# Fitting a helical minibinder to a Vgr related protein

How does a small protein grip a surface that is both greasy and charged? This site on a Vgr related protein from Sphingomonadales mixes aromatic rings and prolines, many in loops, with several arginines. A partner must cover the nonpolar patches while accommodating the polar groups between them.

Our binder has 77 residues and three helices. Every structure and effect on binding here comes from a computer prediction, with nothing measured.

Target: MAQTSPSRPLTEAERTLSASMFGKAIEYDAVKLHRKKWFPFQPVNSLMAPTGGIWFHPKGPYWHEDFGQAPLKLQALFLHEMTHVWQYQSGIFLPLRRHPFCRYHYSLKPGWPLKRYGIEQQAEIVRHIFLLRKGLPVPGAPALGSYEAILPFSSP

Starting binder: DEDFEYFEKLLNKMKKKLEKRKFEDDYEYDEYGAKLMIKIIKKVRKNGWSDKKIQILRMYFYFKYAFKKYLKYFNFN

Predicted complex (target, then binder):
């Protein structure tokens, strides 16, 4: 019955993966993953997290039955979107804040906490930290040590 | 479509305002962008656009402008 639904809660492995990055900063019971478009013109190669869930184009390549078991690059993409879940739960109205000219590229600035970066830059920083922690290269990114103290999330 | 062209003109003015202004940080850039988007929404609402129409055009142009950057970052990696 739940397997025929286009929507599901996080799996236990997805919770563990997310908690390794966000700790207790996310209310994981409130998160749903949807294998359906959020709006009619959503591109096939897309996913988005506008209102606290994550919507995957049903014909796209990014849906996975358990992101905790997914390849690392897909796990990183999942954590990019979970950053938007965190932003939404933190009171940021993403549908308004995500305007067409939001920046993805960033340059780390000494002493800047995560909150000084743009909405998409924050999610990219999280994605890059995850990849670097796993020993994967991120072209153009500084060394993992340069990200020290940027994240507001408590270590478990 | 005439509405798509009109909305794109407003977005192009917004883009130029964002390019002209100096920001203390990138959060401020996004915040100012959100304020400009609110002005655009208020303007088209005065022209009789429904909330549904506004949402469709906002999301269409979000993907038109941000989609290539989004694909570039994820597909490149």
């Amino acid at each position: 019955m739940a397997q025929t639904s286009p929507s599901r809660p996080l799996t236990e492995a997805e919770r563990t993966l997310s908690a390794s990055m966000f700790g207790k900063a996310i209310e994981y019971d409130a998160v749903k993953l949807h294998r359906k478009k959020w709006f009619p013109f959503q591109p096939v190669n897309s996913l988005m997290a506008p209102t606290g869930g994550i919507w995957f184009h049903p014909k796209g390549p990014y849906w996975h039955e358990d992101f905790g078991q997914a390849p690392l690059k897909l796990q990183a993409l999942f954590l990019h979107e979970m950053t938007h879940v965190w932003q939404y739960q933190s009171g940021i109205f993403l549908p308004l804040r995500r305007h067409p000219f939001c920046r993805y590229h960033y340059s780390l600035k000494p002493g800047w906490p995560l909150k000084r970066y743009g909405i998409e830059q924050q999610a990219e920083i999280v994605r890059h930290i995850f990849l670097l922690r796993k020993g994967l290269p991120v072209p153009g990114a500084p060394a993992l040590g340069s990200y020290e103290a940027i994240l507001p999330f408590s270590s478990p | 479509d005439e509405d798509f062209e009109y909305f794109e003109k407003l977005l192009n003015k917004m883009k130029k305002k964002l390019e002209k202004r100096k920001f203390e940080d990138d959060y401020e850039y996004d915040e100012y962008g959100a304020k400009l988007m609110i002005k655009i929404i208020k303007k088209v609402r005065k022209n009789g656009w429904s909330d549904k129409k506004i949402q469709i055009l906002r999301m269409y142009f979000y993907f038109k402008y941000a989609f290539k950057k989004y694909l570039k970052y994820f597909n490149f990696n």

Mutations are always in the binder, and each mutant is compared with the baseline, the best design so far.

## Helices 2 and 3

What does Tyr27Leu/Ala34Arg/Arg58Ile do to the starting design? The modelled interaction gets weaker. Leu27 loses tyrosine's hydrogen bond and packing with target Arg97, while Arg34 brings a positive charge near that same arginine. Ile58 gives up a hydrogen bond to the backbone of target Pro95. Any of these could contribute.

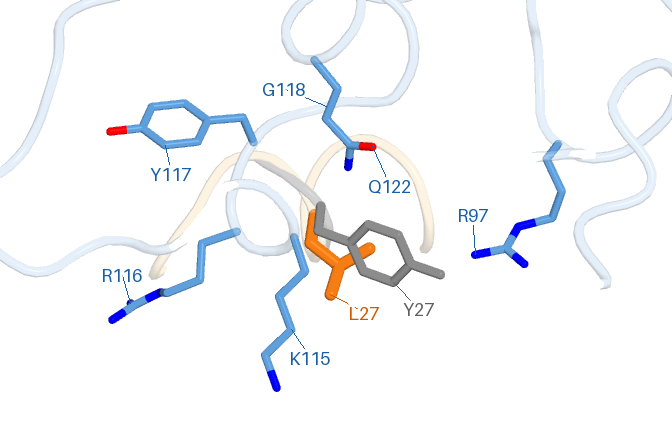
Tyr27Leu near target Arg97 and Arg116, with the old side chain gray, the new one orange and target residues blue. Here and below, any dashes link polar atoms that lie close in one sampled model; some don't hold up in repeat predictions, and the text doesn't count them.

How does Met37Leu/Met59Asn fare, replacing a methionine in each helix? It is predicted to be helpful. Leu37 keeps target Leu96 and trades Pro100 for His99. Asn59 lets go of target Trp38 but stays on Phe39, while binder Phe63 gains target Ser46. The helices may settle better, though neither mutation can take sole credit. Both enter the baseline.

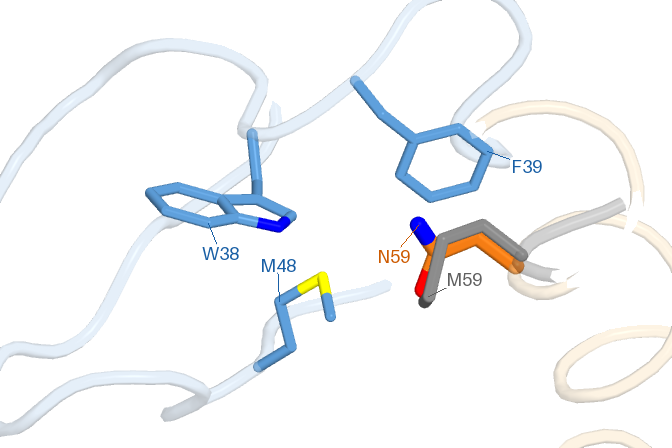
Met59Asn beside target Trp38, Phe39 and Met48.

What follows from Asp30Ala/Phe63Arg/Phe76Tyr? The modelled interaction becomes much weaker. Binder Phe63 lay against target Phe39, Gln42, Pro43, Ser46 and Met48; arginine retains only Pro43, and its charge probably suits this largely nonpolar patch poorly. Ala30 cannot make aspartate's hydrogen bond to the backbone of target Ile119, and Tyr76 leaves target Tyr62 and Lys73.

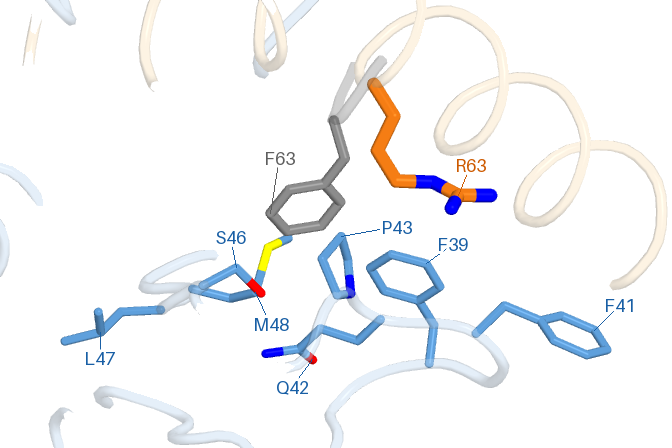
Phe63Arg among target Phe39, Pro43, Ser46 and Met48.

## Along helix 3

Where does Asn59Leu/Tyr65Asp/Tyr73Gly take us? To a weaker modelled interaction. Leu59 regains target Trp38, but Asp65 only grazes target Pro100 and Phe101, where tyrosine packed, and Gly73 loses target His105. Removing two rings plausibly uncovers surface, and glycine may also loosen the helix.

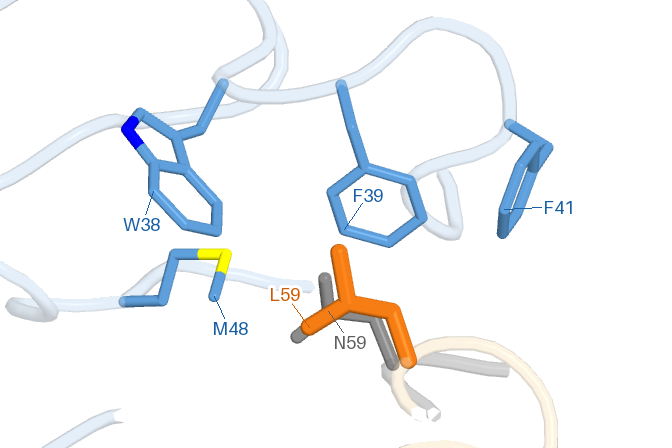
Asn59Leu near target Trp38, Phe39 and Phe41.

And Phe74Val/Phe76His, at the helix's far end? This pair is predicted to be harmless. Val74 loses target Leu77 and only brushes Arg127, while His76 has no lasting partner. These two phenylalanines therefore seem dispensable here. With no gain, the baseline stays.

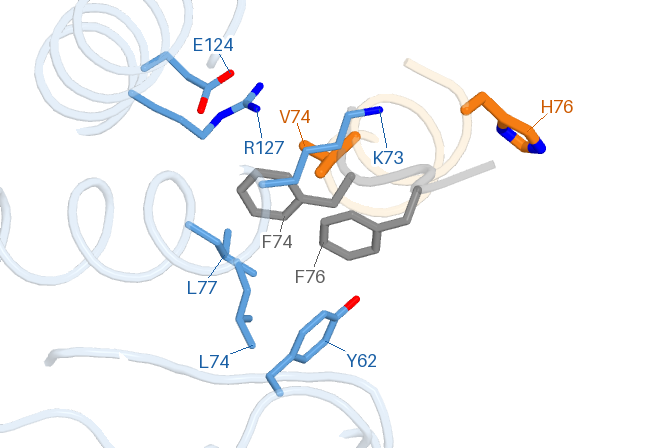
Phe74Val/Phe76His near target Tyr62, Lys73, Leu77 and Arg127.

## Facing the target's loops

What is the effect of Asp25Tyr/Asp30Asn/Tyr65Val? The mutant is predicted to be very harmful. Tyr25 still packs against target Trp112 and Arg116 but forfeits the salt bridge to the latter. Asn30 moves its hydrogen bond from the backbone of target Ile119 to that of Arg97. Since Val65 retains target Pro100 and Phe101, suspicion falls on removing two negative charges from an arginine-rich site.

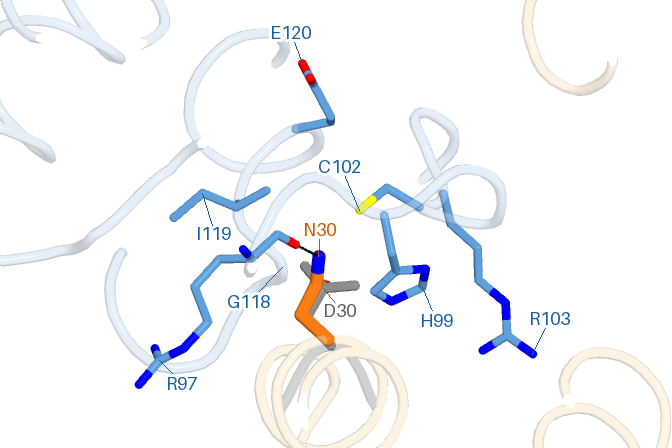
Asp30Asn near target Arg97, Gly118 and Ile119.

How about Ala34Leu/Phe63Trp/Leu71Val? The modelled interaction weakens. Leu34 keeps target Arg97 but loses Leu96, and Trp63 keeps its patch except for target Gln42. Position 71 has little contact either way. Binder Ala66 also loses its backbone hydrogen bond to target Pro100, so the added bulk may be nudging the helices out of place.

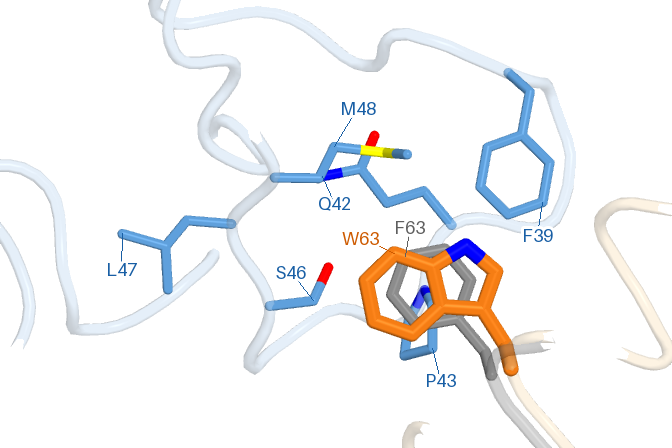
Phe63Trp among target Phe39, Gln42, Pro43 and Met48.

What happens with Tyr29Arg/Ala34Ser/Tyr62Thr? The modelled interaction is about as strong as before. Binder Tyr62 made hydrogen bonds to target Arg98, Tyr104 and Glu120, whereas threonine simply rests on Pro100. Arg29 preserves a hydrogen bond to the backbone of target Phe101, despite sitting near Arg103. Ser34 adds one to the backbone of target Leu96, which may offset the losses. The baseline is unchanged.

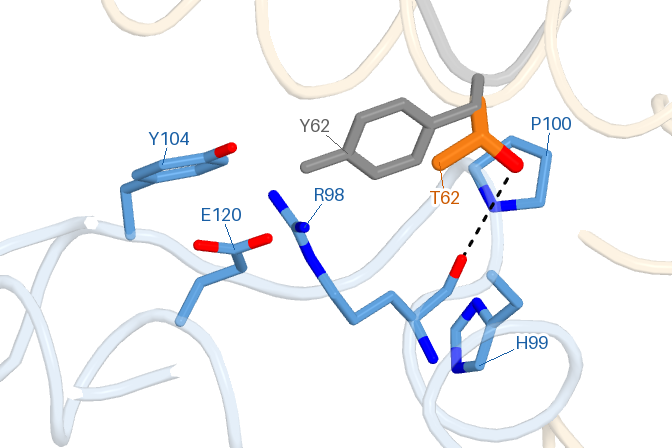
Tyr62Thr near target Arg98, Pro100, Tyr104 and Glu120.

## Helices 1 and 3 and the target's aromatic rings

What comes of Leu18Arg/Phe63Met? The pair is predicted to be harmful. Arg18 still packs against target Phe101 and adds a hydrogen bond to its backbone, but binder Tyr29 loses its own bond there. Met63, like tryptophan, misses target Gln42. Phenylalanine's shape may suit this patch best, although no mutant changes it alone.

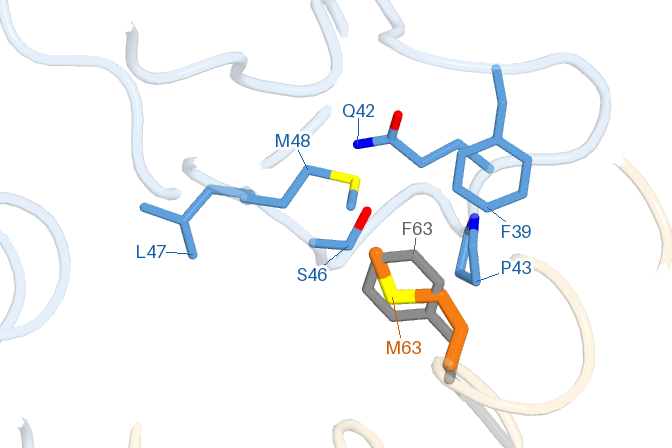
Phe63Met among target Phe39, Gln42, Ser46 and Met48.

How does the binder respond to Ile40Val/Asn59Pro? The prediction is that they are harmless, so the baseline stands. Position 40, in helix 2, has no steady contact before or after. Pro59 touches target Trp38 as well as Phe39. Proline often strains a helix, yet seems tolerated here, and asparagine's amide appears inessential.

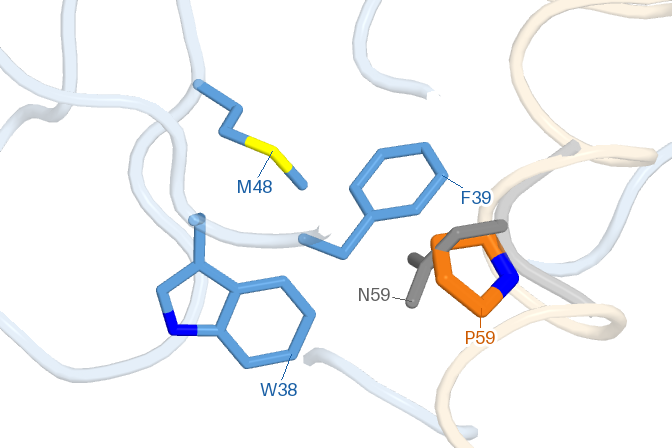
Asn59Pro beside target Trp38, Phe39 and Met48.

And Leu18Trp/Asn59Asp? Here the modelled interaction gets weaker. Trp18 reaches target His99 as well as Phe101, and Asp59 gains a hydrogen bond to target Trp38. Meanwhile binder Met14 loses target His99, and binder Ile56 loses target Pro40. The new contacts may come at their neighbours' expense, and charge beside aromatic rings may be costly.

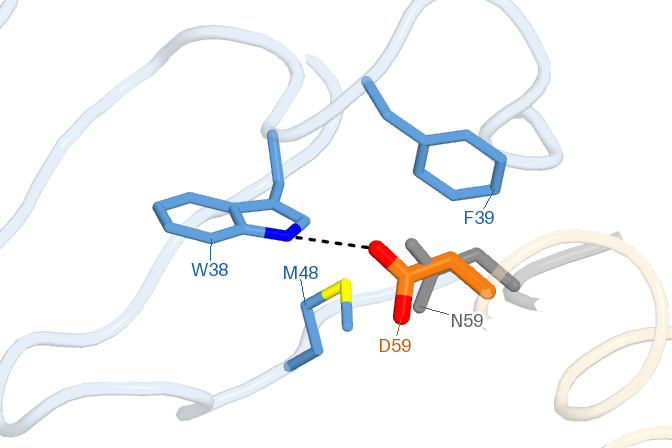
Asn59Asp beside target Trp38, Phe39 and Met48.

## Helix 2 and its neighbours

What should we expect from Asp26Pro/Ala34Ser/Phe76Leu? The modelled interaction gets stronger, and all three mutations join the baseline. Asp26 had a salt bridge to target Arg103 and hydrogen bonds to Arg116 and Gln121. Proline gives these up, packing against target Trp112, Tyr117 and Gln121; its rigid ring may suit the start of helix 2. Ser34 again bonds to the backbone of target Leu96, while Leu76 has no steady contact. Their separate shares are unknown.

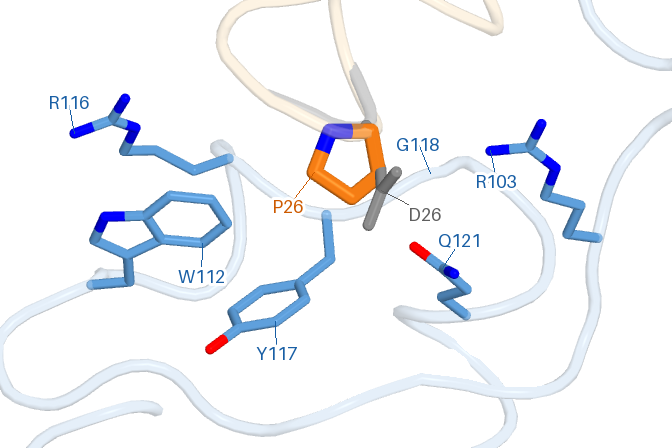
Asp26Pro near target Arg103, Trp112, Tyr117 and Gln121.

How does Tyr29Lys/Leu37Phe/Asn59Ser compare with this baseline? It is predicted to be harmful. Phe37 adds target Pro100, and Ser59 stays on target Phe39. Lys29, however, loses tyrosine's packing and its hydrogen bond to the backbone of target Phe101, leaving a positive charge near Arg103. The earlier Arg29 kept that bond, so its loss may matter more than charge alone.

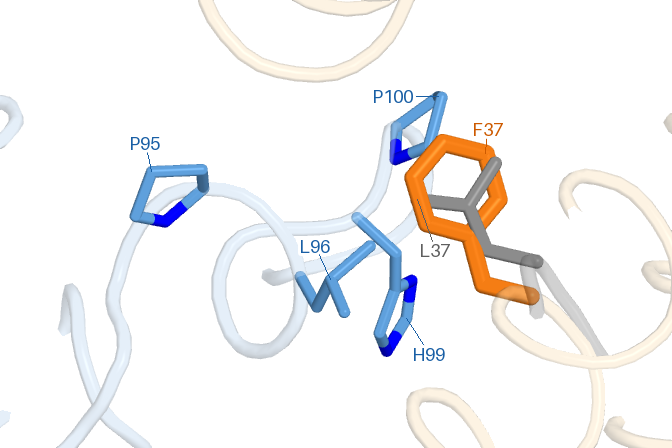
Leu37Phe near target Leu96, His99 and Pro100.

## Around the target's Phe101 and Arg116

What does Met14His/Asp25Gln/Tyr60Ala bring? It is predicted to be severely harmful, and the binder can no longer be placed reliably, so new contacts are unknown. Binder Met14 covered target His99 and Phe101, Asp25 paired with target Arg116, and Tyr60 only skimmed target Phe39 and Phe41. Losing that salt bridge is again a suspect.

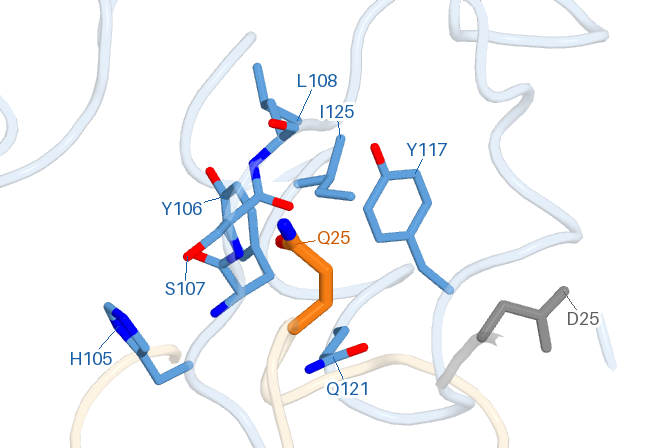
Asp25Gln, laid onto the baseline's pose, near target Tyr117, Gln121 and Ile125.

What about Lys15Met/Arg58Phe/Phe74Val? The modelled interaction weakens sharply. Met15 stays on target Phe101, and Val74 loses target Leu77, a change tolerated earlier. That points tentatively to Phe58, which abandons arginine's hydrogen bond to the backbone of target Pro95 and lies against His99 and Pro100 instead.

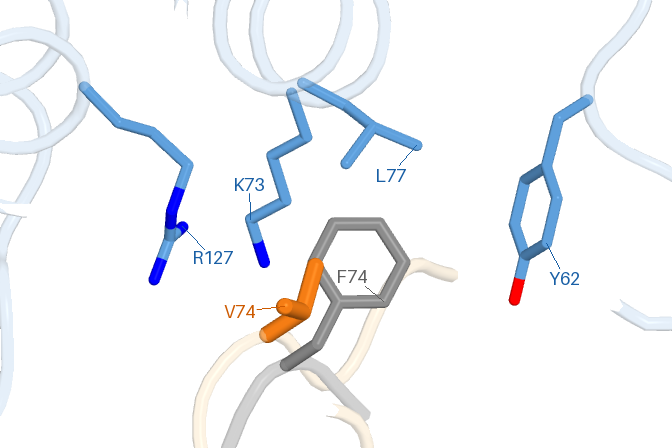
Phe74Val near target Leu77 and Arg127.

What do Met14Val/Ala66Ser do? Together they are predicted to be harmful. The shorter Val14 keeps target Phe101 but loses His99. Ser66 lacks the backbone hydrogen bond that alanine made with target Pro100, perhaps because even a hydroxyl crowds this close approach.

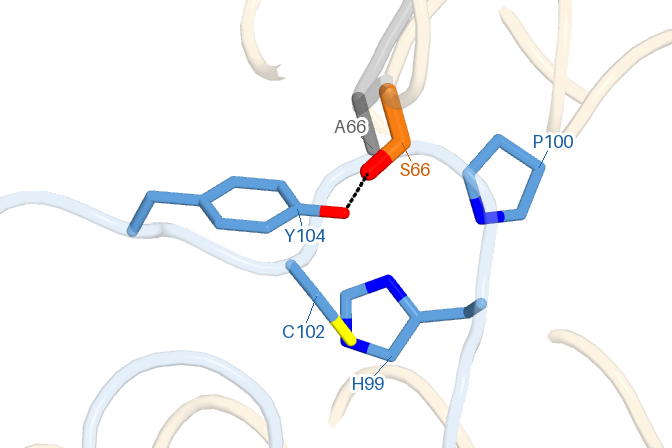
Ala66Ser near target Pro100, Cys102 and Tyr104.

## What the target wants

The best design carries Asp26Pro/Ala34Ser/Met37Leu/Met59Asn/Phe76Leu. It is predicted to bind better than the start, with a confidently modelled interface.

Final binder: DEDFEYFEKLLNKMKKKLEKRKFEDPYEYDEYGSKLLIKIIKKVRKNGWSDKKIQILRNYFYFKYAFKKYLKYFNLN

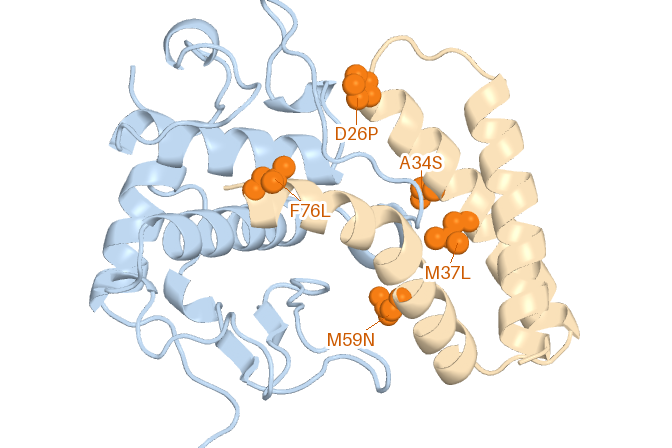
The whole final complex, with the target pale blue, the binder pale orange and side chains that differ from the start as orange spheres.

Because mutations came in groups, advice on single positions is inference. The predictions favor covering the target's His99–Phe101 loop with binder Leu11, Met14, Leu18, Leu37 and Tyr65, with a small Ala66 against its backbone. They favor phenylalanine at binder position 63 for the patch around target Phe39 and Met48, and proline at 26 beside target Trp112 and Tyr117.

Among polar contacts, they favor binder Asp25 opposite target Arg116, with binder Tyr29, Asp30, Ser34 and Arg58 bonding to the target's backbone. Binder positions 40, 74 and 76 appear more forgiving, as does 62 despite its hydrogen bonds. The predictions argue against neutralizing binder Asp25 or Asp30, adding bulk at 34, making 58 nonpolar, or putting charge at 63 or 65.